Nanobody recognition of a Corynebacterium HIT family protein

Target, a HIT family protein from Corynebacterium: MSSVFTKIIAGDLPGRFVYRDEDVVAFLTIEPLAYGHVLVVPVAEVDKWTDLDPSTWAKLNELAQRVGKAITDVFATPRAGYVIAGFDVPHTHIHVFPAAKMSDYVFSQAMSMDATDPAQMDAAAEKLRQALGTDENGLVK

Starting nanobody (numbered sequentially, like the target): QLQLVESGGGLVQAGGSMRLSCAASRNLIYYAMGWHRQAPGKQRELVAKITVDGTDYADSVKGRFTISRDNTKNTVYLQMNSLKVEDTAVYYCAAKSYTSFKTYWGQGTQVTVSS

Here is the predicted structure of the unmutated complex.
Amino acid sequence: MSSVFTKIIAGDLPGRFVYRDEDVVAFLTIEPLAYGHVLVVPVAEVDKWTDLDPSTWAKLNELAQRVGKAITDVFATPRAGYVIAGFDVPHTHIHVFPAAKMSDYVFSQAMSMDATDPAQMDAAAEKLRQALGTDENGLVK
Amino acid sequence: QLQLVESGGGLVQAGGSMRLSCAASRNLIYYAMGWHRQAPGKQRELVAKITVDGTDYADSVKGRFTISRDNTKNTVYLQMNSLKVEDTAVYYCAAKSYTSFKTYWGQGTQVTVSS
């Protein structure tokens, strides 16, 4: 059975992509710690990051670094957070998000979907696409 | 906030069947859904879980209980067959966000199985 992330990648569920290619994607999470909170995800559905093929792991982290740089360029934040947890979705994903202090890492305090503003979610995605050089679907221009 | 409302509980004879429903205030597609129960004097325990990846059950209910969801109605069900007195508990619907780890709980519905 396909993971929720595989369904988003396949277009079966909606996603605000900021980057995508054959191997790795990046899209906004729906319950963010802050606007600009991105999930960086391999197309390959592998549960634990420690089991990823080394070349996929390298591509995944190259993208995560680029996303982190884009976040600090675009949002008024001194750092980008980087977290792999993986307890609830058996598909490797890296959380990359605006962070200014340790309390920004409290995932239980993330905005619920009802608390997010769709216009600000759309604006955050567009700012990141511009920084990453991608179109509205996350493809390199 | 996501709100969850359970219904369908009540009194049932041992060996009988009952279906619980959990109505949600919004689309459940981004949540792992589950049923938990708490018997008198016991800790709350997971009974059944449904995600986009599949279903899982506590050993004590495997083969008797079935969790399902209807995303068009924002509803999760627990079909309970071959009920036993030890299934007597308050049953709670739970939703866990795939990405924030926040858990939302319903207020519970009582199931009483009489011999």

All structures and binding effects described here came from computation rather than measurement.

1. The binder carrying S97->T and F101->V in CDR3 was predicted to be about equivalent to the starting design, which remained the baseline. T97 kept the hydrogen bond to target E31, while the smaller V101 traded target A85, D88 and F107 for E31 and A110. The pose shifted, adding packing elsewhere but breaking the salt bridge from binder K96 to target D88, so gains and losses may have cancelled.

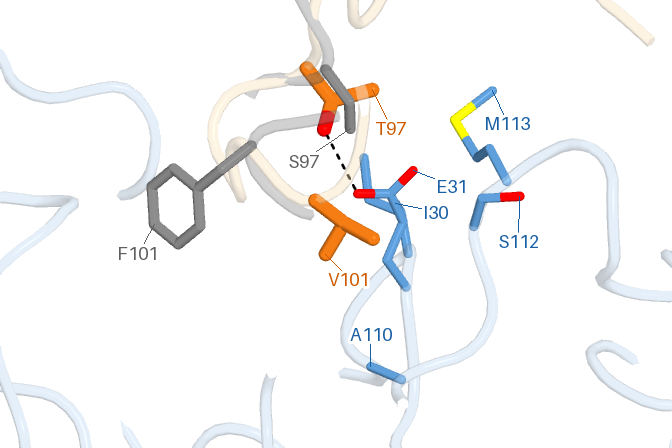
S97->T and F101->V near target I30, E31 and A110, with the old binder overlaid on the new pose, old side chains gray, new ones orange and target residues blue. Here and below, any dashes link polar atoms that lie close in one sampled model; the description keeps to bonds found in a majority of the models.

2. Against the target, the variant with D53->W in CDR2 and S97->N was predicted to perform worse than the baseline. Binder D53 had rested on target P90, near the like-charged E45, and binder S97 had hydrogen-bonded to target E31. The variant could not be placed reliably, leaving the cause unresolved.

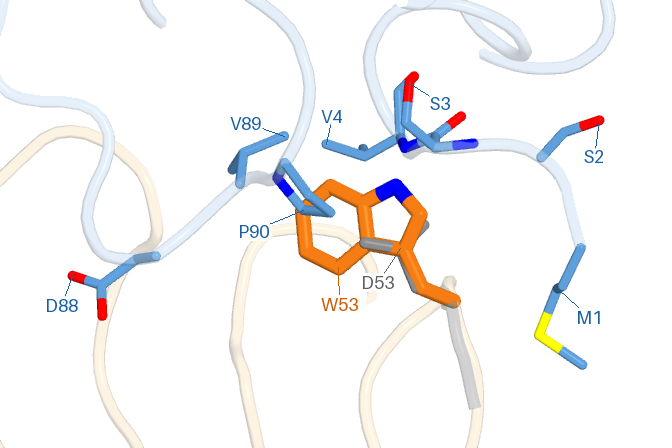
D53->W overlaid on the earlier pose, near target V4, D88 and P90.

3. Introducing R26->S in CDR1 and K96->T in CDR3 was expected to weaken binding. The original residues had formed salt bridges with target D114 and D88, respectively. No dependable pose emerged, but short, neutral side chains were presumably poor substitutes opposite these carboxylates.

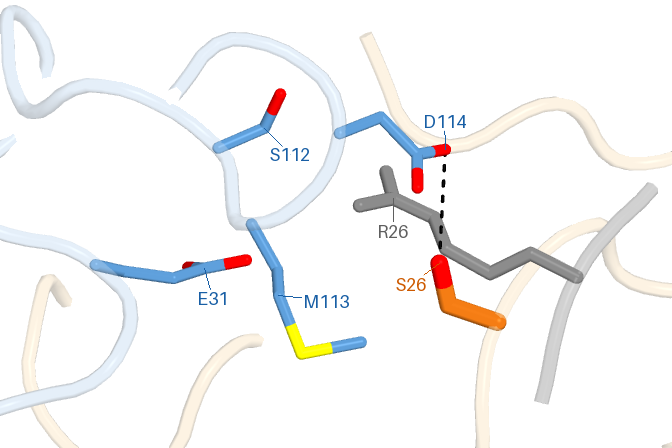
R26->S beside target M113 and D114.

4. With V52->E and D53->S in CDR2, the binder was predicted to hold the target far more tightly, and this variant became the baseline. Binder V52 had touched target V4, whereas the longer E52 lay against S3, V4, V89 and P90, hydrogen-bonded to the V4 backbone and paired its own backbone with that of target D88. Binder S53 only grazed the target's F87–P90 loop, but removed a negative charge near target E45. Better fit, relieved repulsion or both could have contributed.

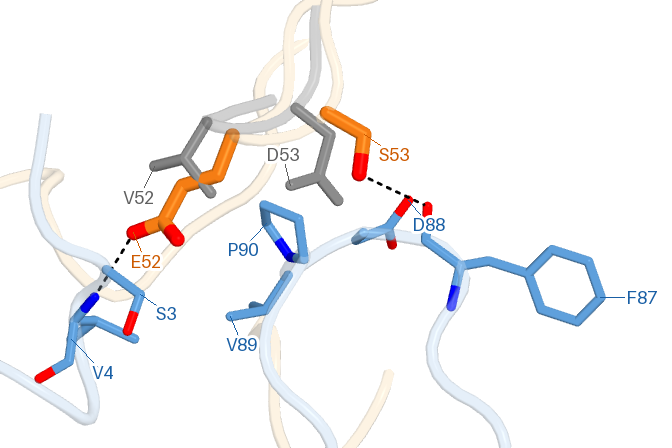
V52->E and D53->S near target S3, V4 and F87–P90, with the old binder overlaid on the new pose.

5. Following Y30->I in CDR1 and S100->I in CDR3, the modelled complex was far less stable. Binder Y30 had nestled against target V4, L13 and I30, and binder S100 had hydrogen-bonded to target E31. Isoleucine offered neither a ring nor a hydroxyl, and with the pose uncertain, either loss could have mattered.

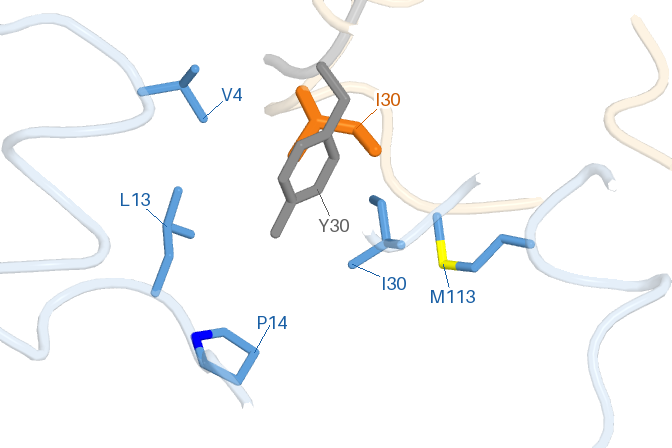
Binder Y30->I among target V4, L13 and I30.

6. Predicted affinity improved with L28->I in CDR1, and the mutation joined the baseline. Neither isomer made steady contact with the target, so local contacts did not explain the gain. Elsewhere, binder K102 acquired a hydrogen bond to the target S108 backbone, and binder S100 lost packing against target E31. The beta-branched side chain may have acted indirectly, by adjusting loop shape.

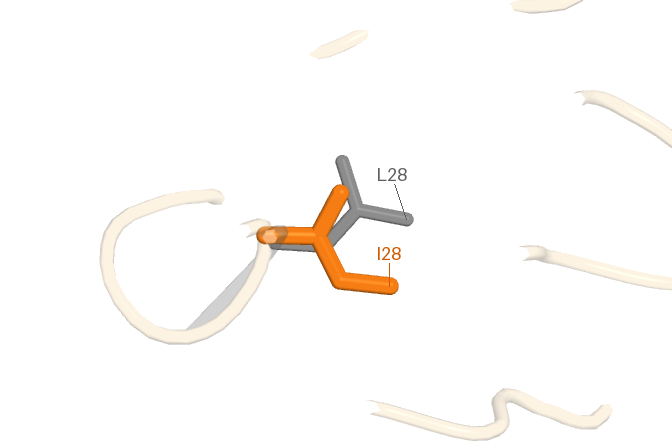
L28->I, with no target residue near enough to be drawn.

7. The variant with E52->V and, in CDR3, K102->R behaved in the predictions as a severely compromised binder. Restoring valine removed the glutamate that had spanned target V4 and P90. Arginine preserved the charge but changed the shape of a lysine that had hydrogen-bonded to the backbone of target S108 and A110. Without a credible pose, neither effect could be traced.

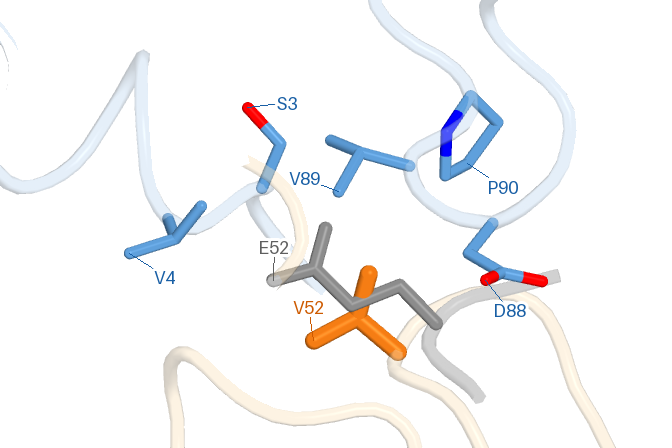
E52->V overlaid on the earlier pose, near target S3, V4 and P90.

8. The Y30->F and E52->R variant was computed to perform far worse than the baseline. Phenylalanine retained the ring that had met target V4 and I30 but lacked the hydroxyl, while arginine reversed the charge at binder position 52. The reversal was chemically the larger change, although the paired mutations and unsettled pose prevented assigning blame.

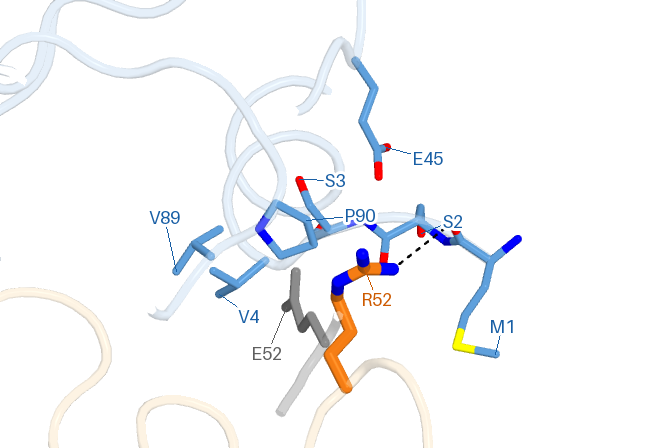
E52->R near target S3, V4, E45 and P90.

9. When Y30->V and the CDR3 mutation Y104->S were introduced, predicted binding weakened sharply. Binder V30 merely brushed target V4 and no longer reached target I30, and binder S104 lost the tyrosine's hydrogen bond to target E31. Binder K102 also lost its bonds to the target backbone. New contacts elsewhere apparently could not compensate for the shortened side chains.

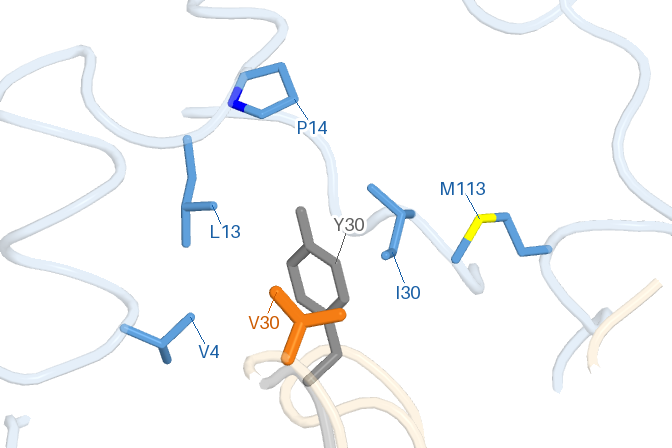
Binder Y30->V facing target V4, L13 and I30.

10. Once T99->I and K102->T were made in CDR3, the binder was predicted to bind far more loosely. T99 had touched target F5 and hydrogen-bonded to target T29, whereas isoleucine offered only packing, against target T29, I30 and L39. Binder T102 scarcely reached target S108 and A110. Lost hydrogen bonding at either position was a plausible cause.

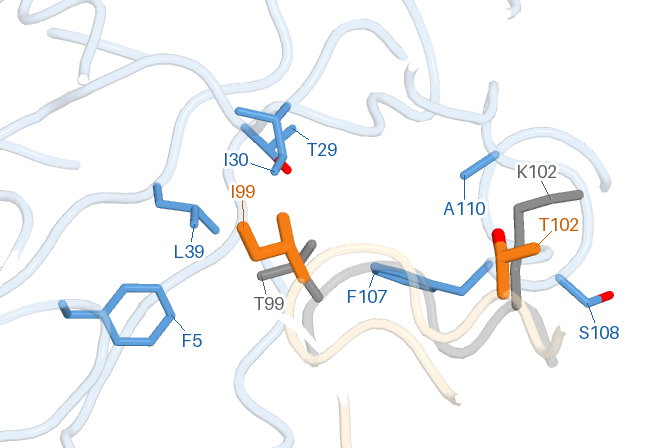
T99->I and K102->T with target F5, T29, L39, S108 and A110.

11. After E52->V and S53->G, the computed complex was much less stable. Both original residues had hydrogen-bonded through their backbones to target D88. Valine lacked glutamate's reach and its polar contact with the target V4 backbone, and glycine may have loosened CDR2, but no trustworthy pose was available to check either idea.

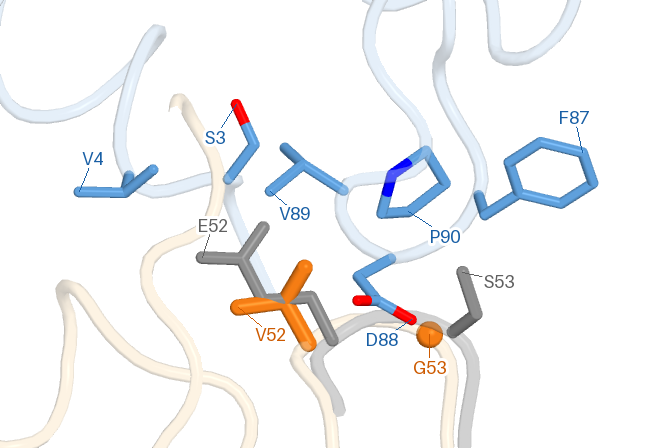
E52->V and S53->G overlaid on the earlier pose, near target V4 and F87–P90.

12. For T51->R in CDR2 with S97->N, predicted affinity improved, and both mutations were carried forward. Binder T51 had simply touched target D88, whereas arginine added a salt bridge, and nearby binder S53 gained hydrogen bonds to the backbone of target F87 and D88. Binder N97 leaned on target E31 without serine's hydrogen bond, and binder Y31 lost its own bond there. A firmer hold around D88 seemed the likelier explanation, though neither mutation was tested alone.

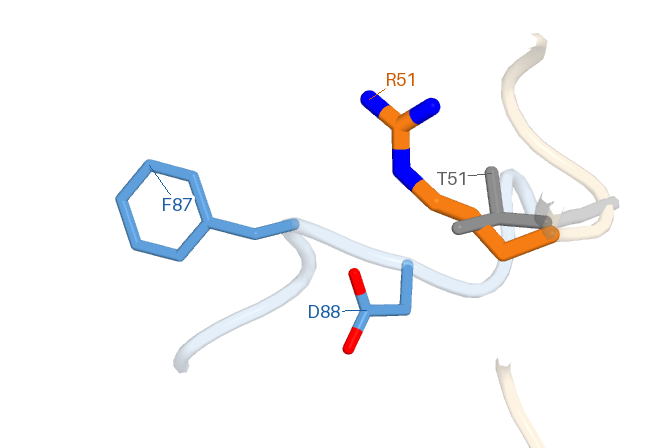
T51->R beside target F87 and D88.

13. The variant carrying R26->K and S100->A was modelled as a greatly impaired binder. R26 had lain against target M113 while pairing with target D114, and lysine kept its charge but not its flat guanidinium group. Alanine removed the hydroxyl directed at target E31. The pose became uncertain, and either modest change might have been responsible.

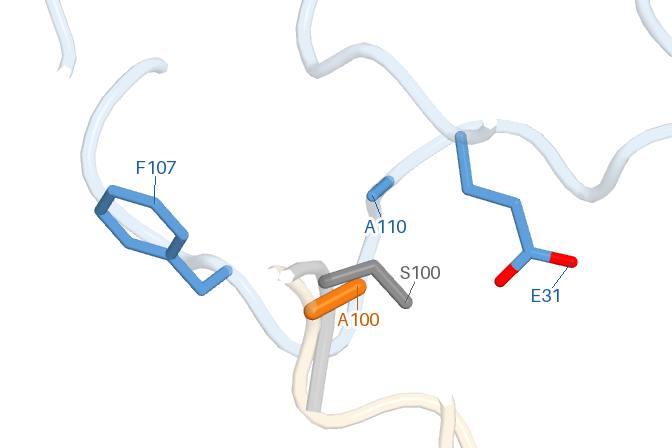
S100->A near target E31, F107 and A110.

14. Against the target, the E52->R and T99->Q variant was predicted to fall far short of the baseline. Binder E52 had fitted between target V4 and P90, and binder T99 among target F5, T29 and L39. The longer replacements may have crowded these sites, or the reversed charge may have been unsuitable, but no clear binding mode emerged.

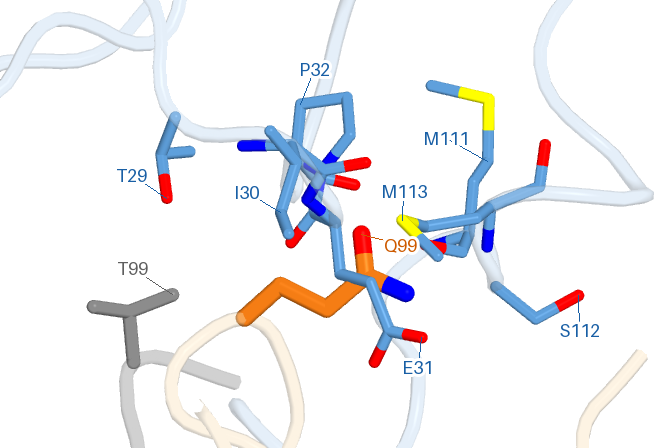
T99->Q overlaid on the earlier pose, near target T29, I30 and E31.

15. Introducing S53->N and F101->L was expected to weaken binding greatly. The binder's small serine had hydrogen-bonded to the backbone of target F87 and D88, and its phenylalanine had met target F107. Added bulk at the former site or lost aromatic contact at the latter could have been costly, although the variant's placement was too doubtful to tell.

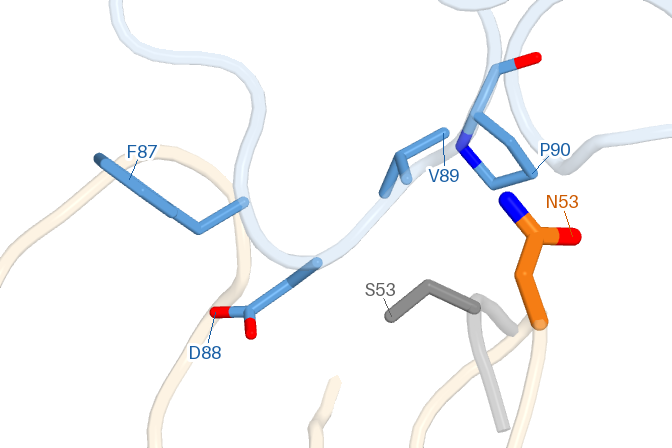
S53->N overlaid on the earlier pose, beside target F87–P90.

16. With R26->L alone, the binder was predicted to hold the target more loosely. Leucine could not form the salt bridge to target D114 and, despite being hydrophobic, only skimmed target M113. Binder Y31 regained its hydrogen bond to target E31, but arginine's combination of reach and charge appeared to be worth more.

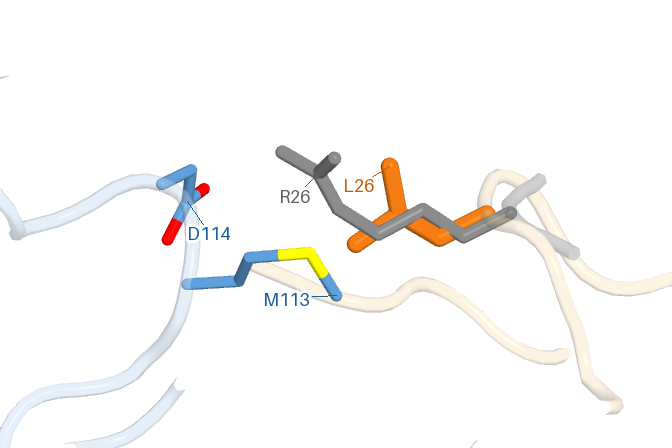
R26->L beside target M113 and D114.

17. Following R51->K and K102->E, the predicted complex was far less stable. Binder R51 had paired with target D88, and binder K102 had lain along target S108, A110 and S112. Lysine could in principle keep the salt bridge, whereas a carboxylate could not donate hydrogen bonds to backbone carbonyls. This cast suspicion on K102->E, though there was no reliable pose to support it.

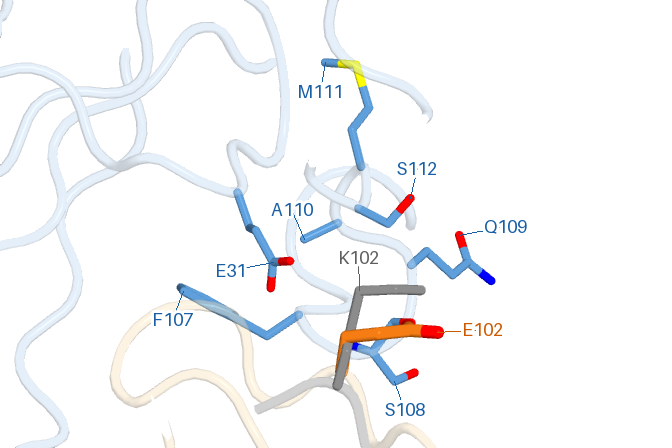
K102->E near target E31, S108, A110 and S112.

18. Predicted affinity for Y30->I alone was severely compromised. The binder's new isoleucine still touched target I30 but no longer reached target V4. Binder S53 and K102 also lost hydrogen bonds to the backbone of target D88 and S108, respectively, although binder R51 gained one to target F87. The tyrosine therefore seemed to bridge a hydrophobic patch and help seat the other loops.

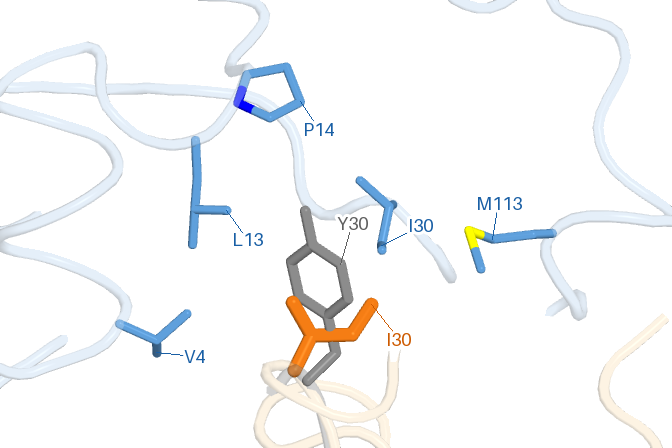
Binder Y30->I with target V4, L13, P14 and I30.

The best design was the baseline reached in step 12, which combined L28->I, T51->R, V52->E, D53->S and S97->N and was predicted to bind far better than the starting nanobody.

Its sequence was: QLQLVESGGGLVQAGGSMRLSCAASRNIIYYAMGWHRQAPGKQRELVAKIRESGTDYADSVKGRFTISRDNTKNTVYLQMNSLKVEDTAVYYCAAKNYTSFKTYWGQGTQVTVSS

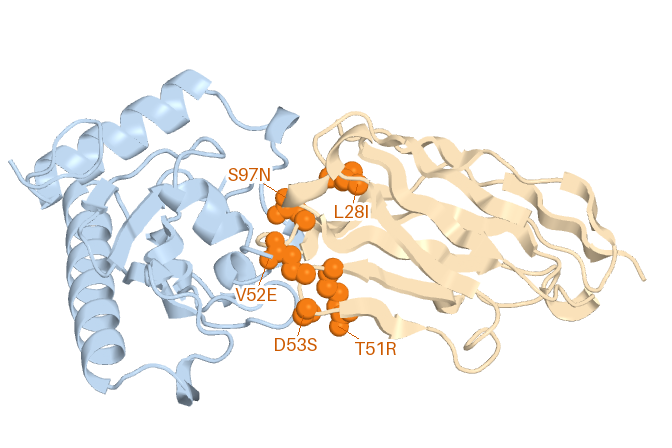
The whole final complex, with the target pale blue, the binder pale orange and side chains that differ from the start shown as orange spheres.

Overall, the predictions favored a binder that met the target's acidic residues with positive charge: R26 at target D114, and R51 and K96 at target D88. They also favored polar side chains able to reach exposed target backbone, namely binder E52 at V4, S53 at F87 and D88, and K102 at S108 and A110. Binder Y30 and F101 supplied aromatic packing, while the hydroxyl-bearing T99, S100 and Y104 engaged target T29 or E31. Isoleucine at binder position 28 helped without steady contact.

The clearest changes to avoid were aliphatic replacements of binder Y30 and R26, each unfavorable on its own. The predictions also disfavored valine or arginine at binder position 52, replacement of K102, and loss of the small hydroxyl side chains at 99 and 100, although that evidence came only from paired mutations.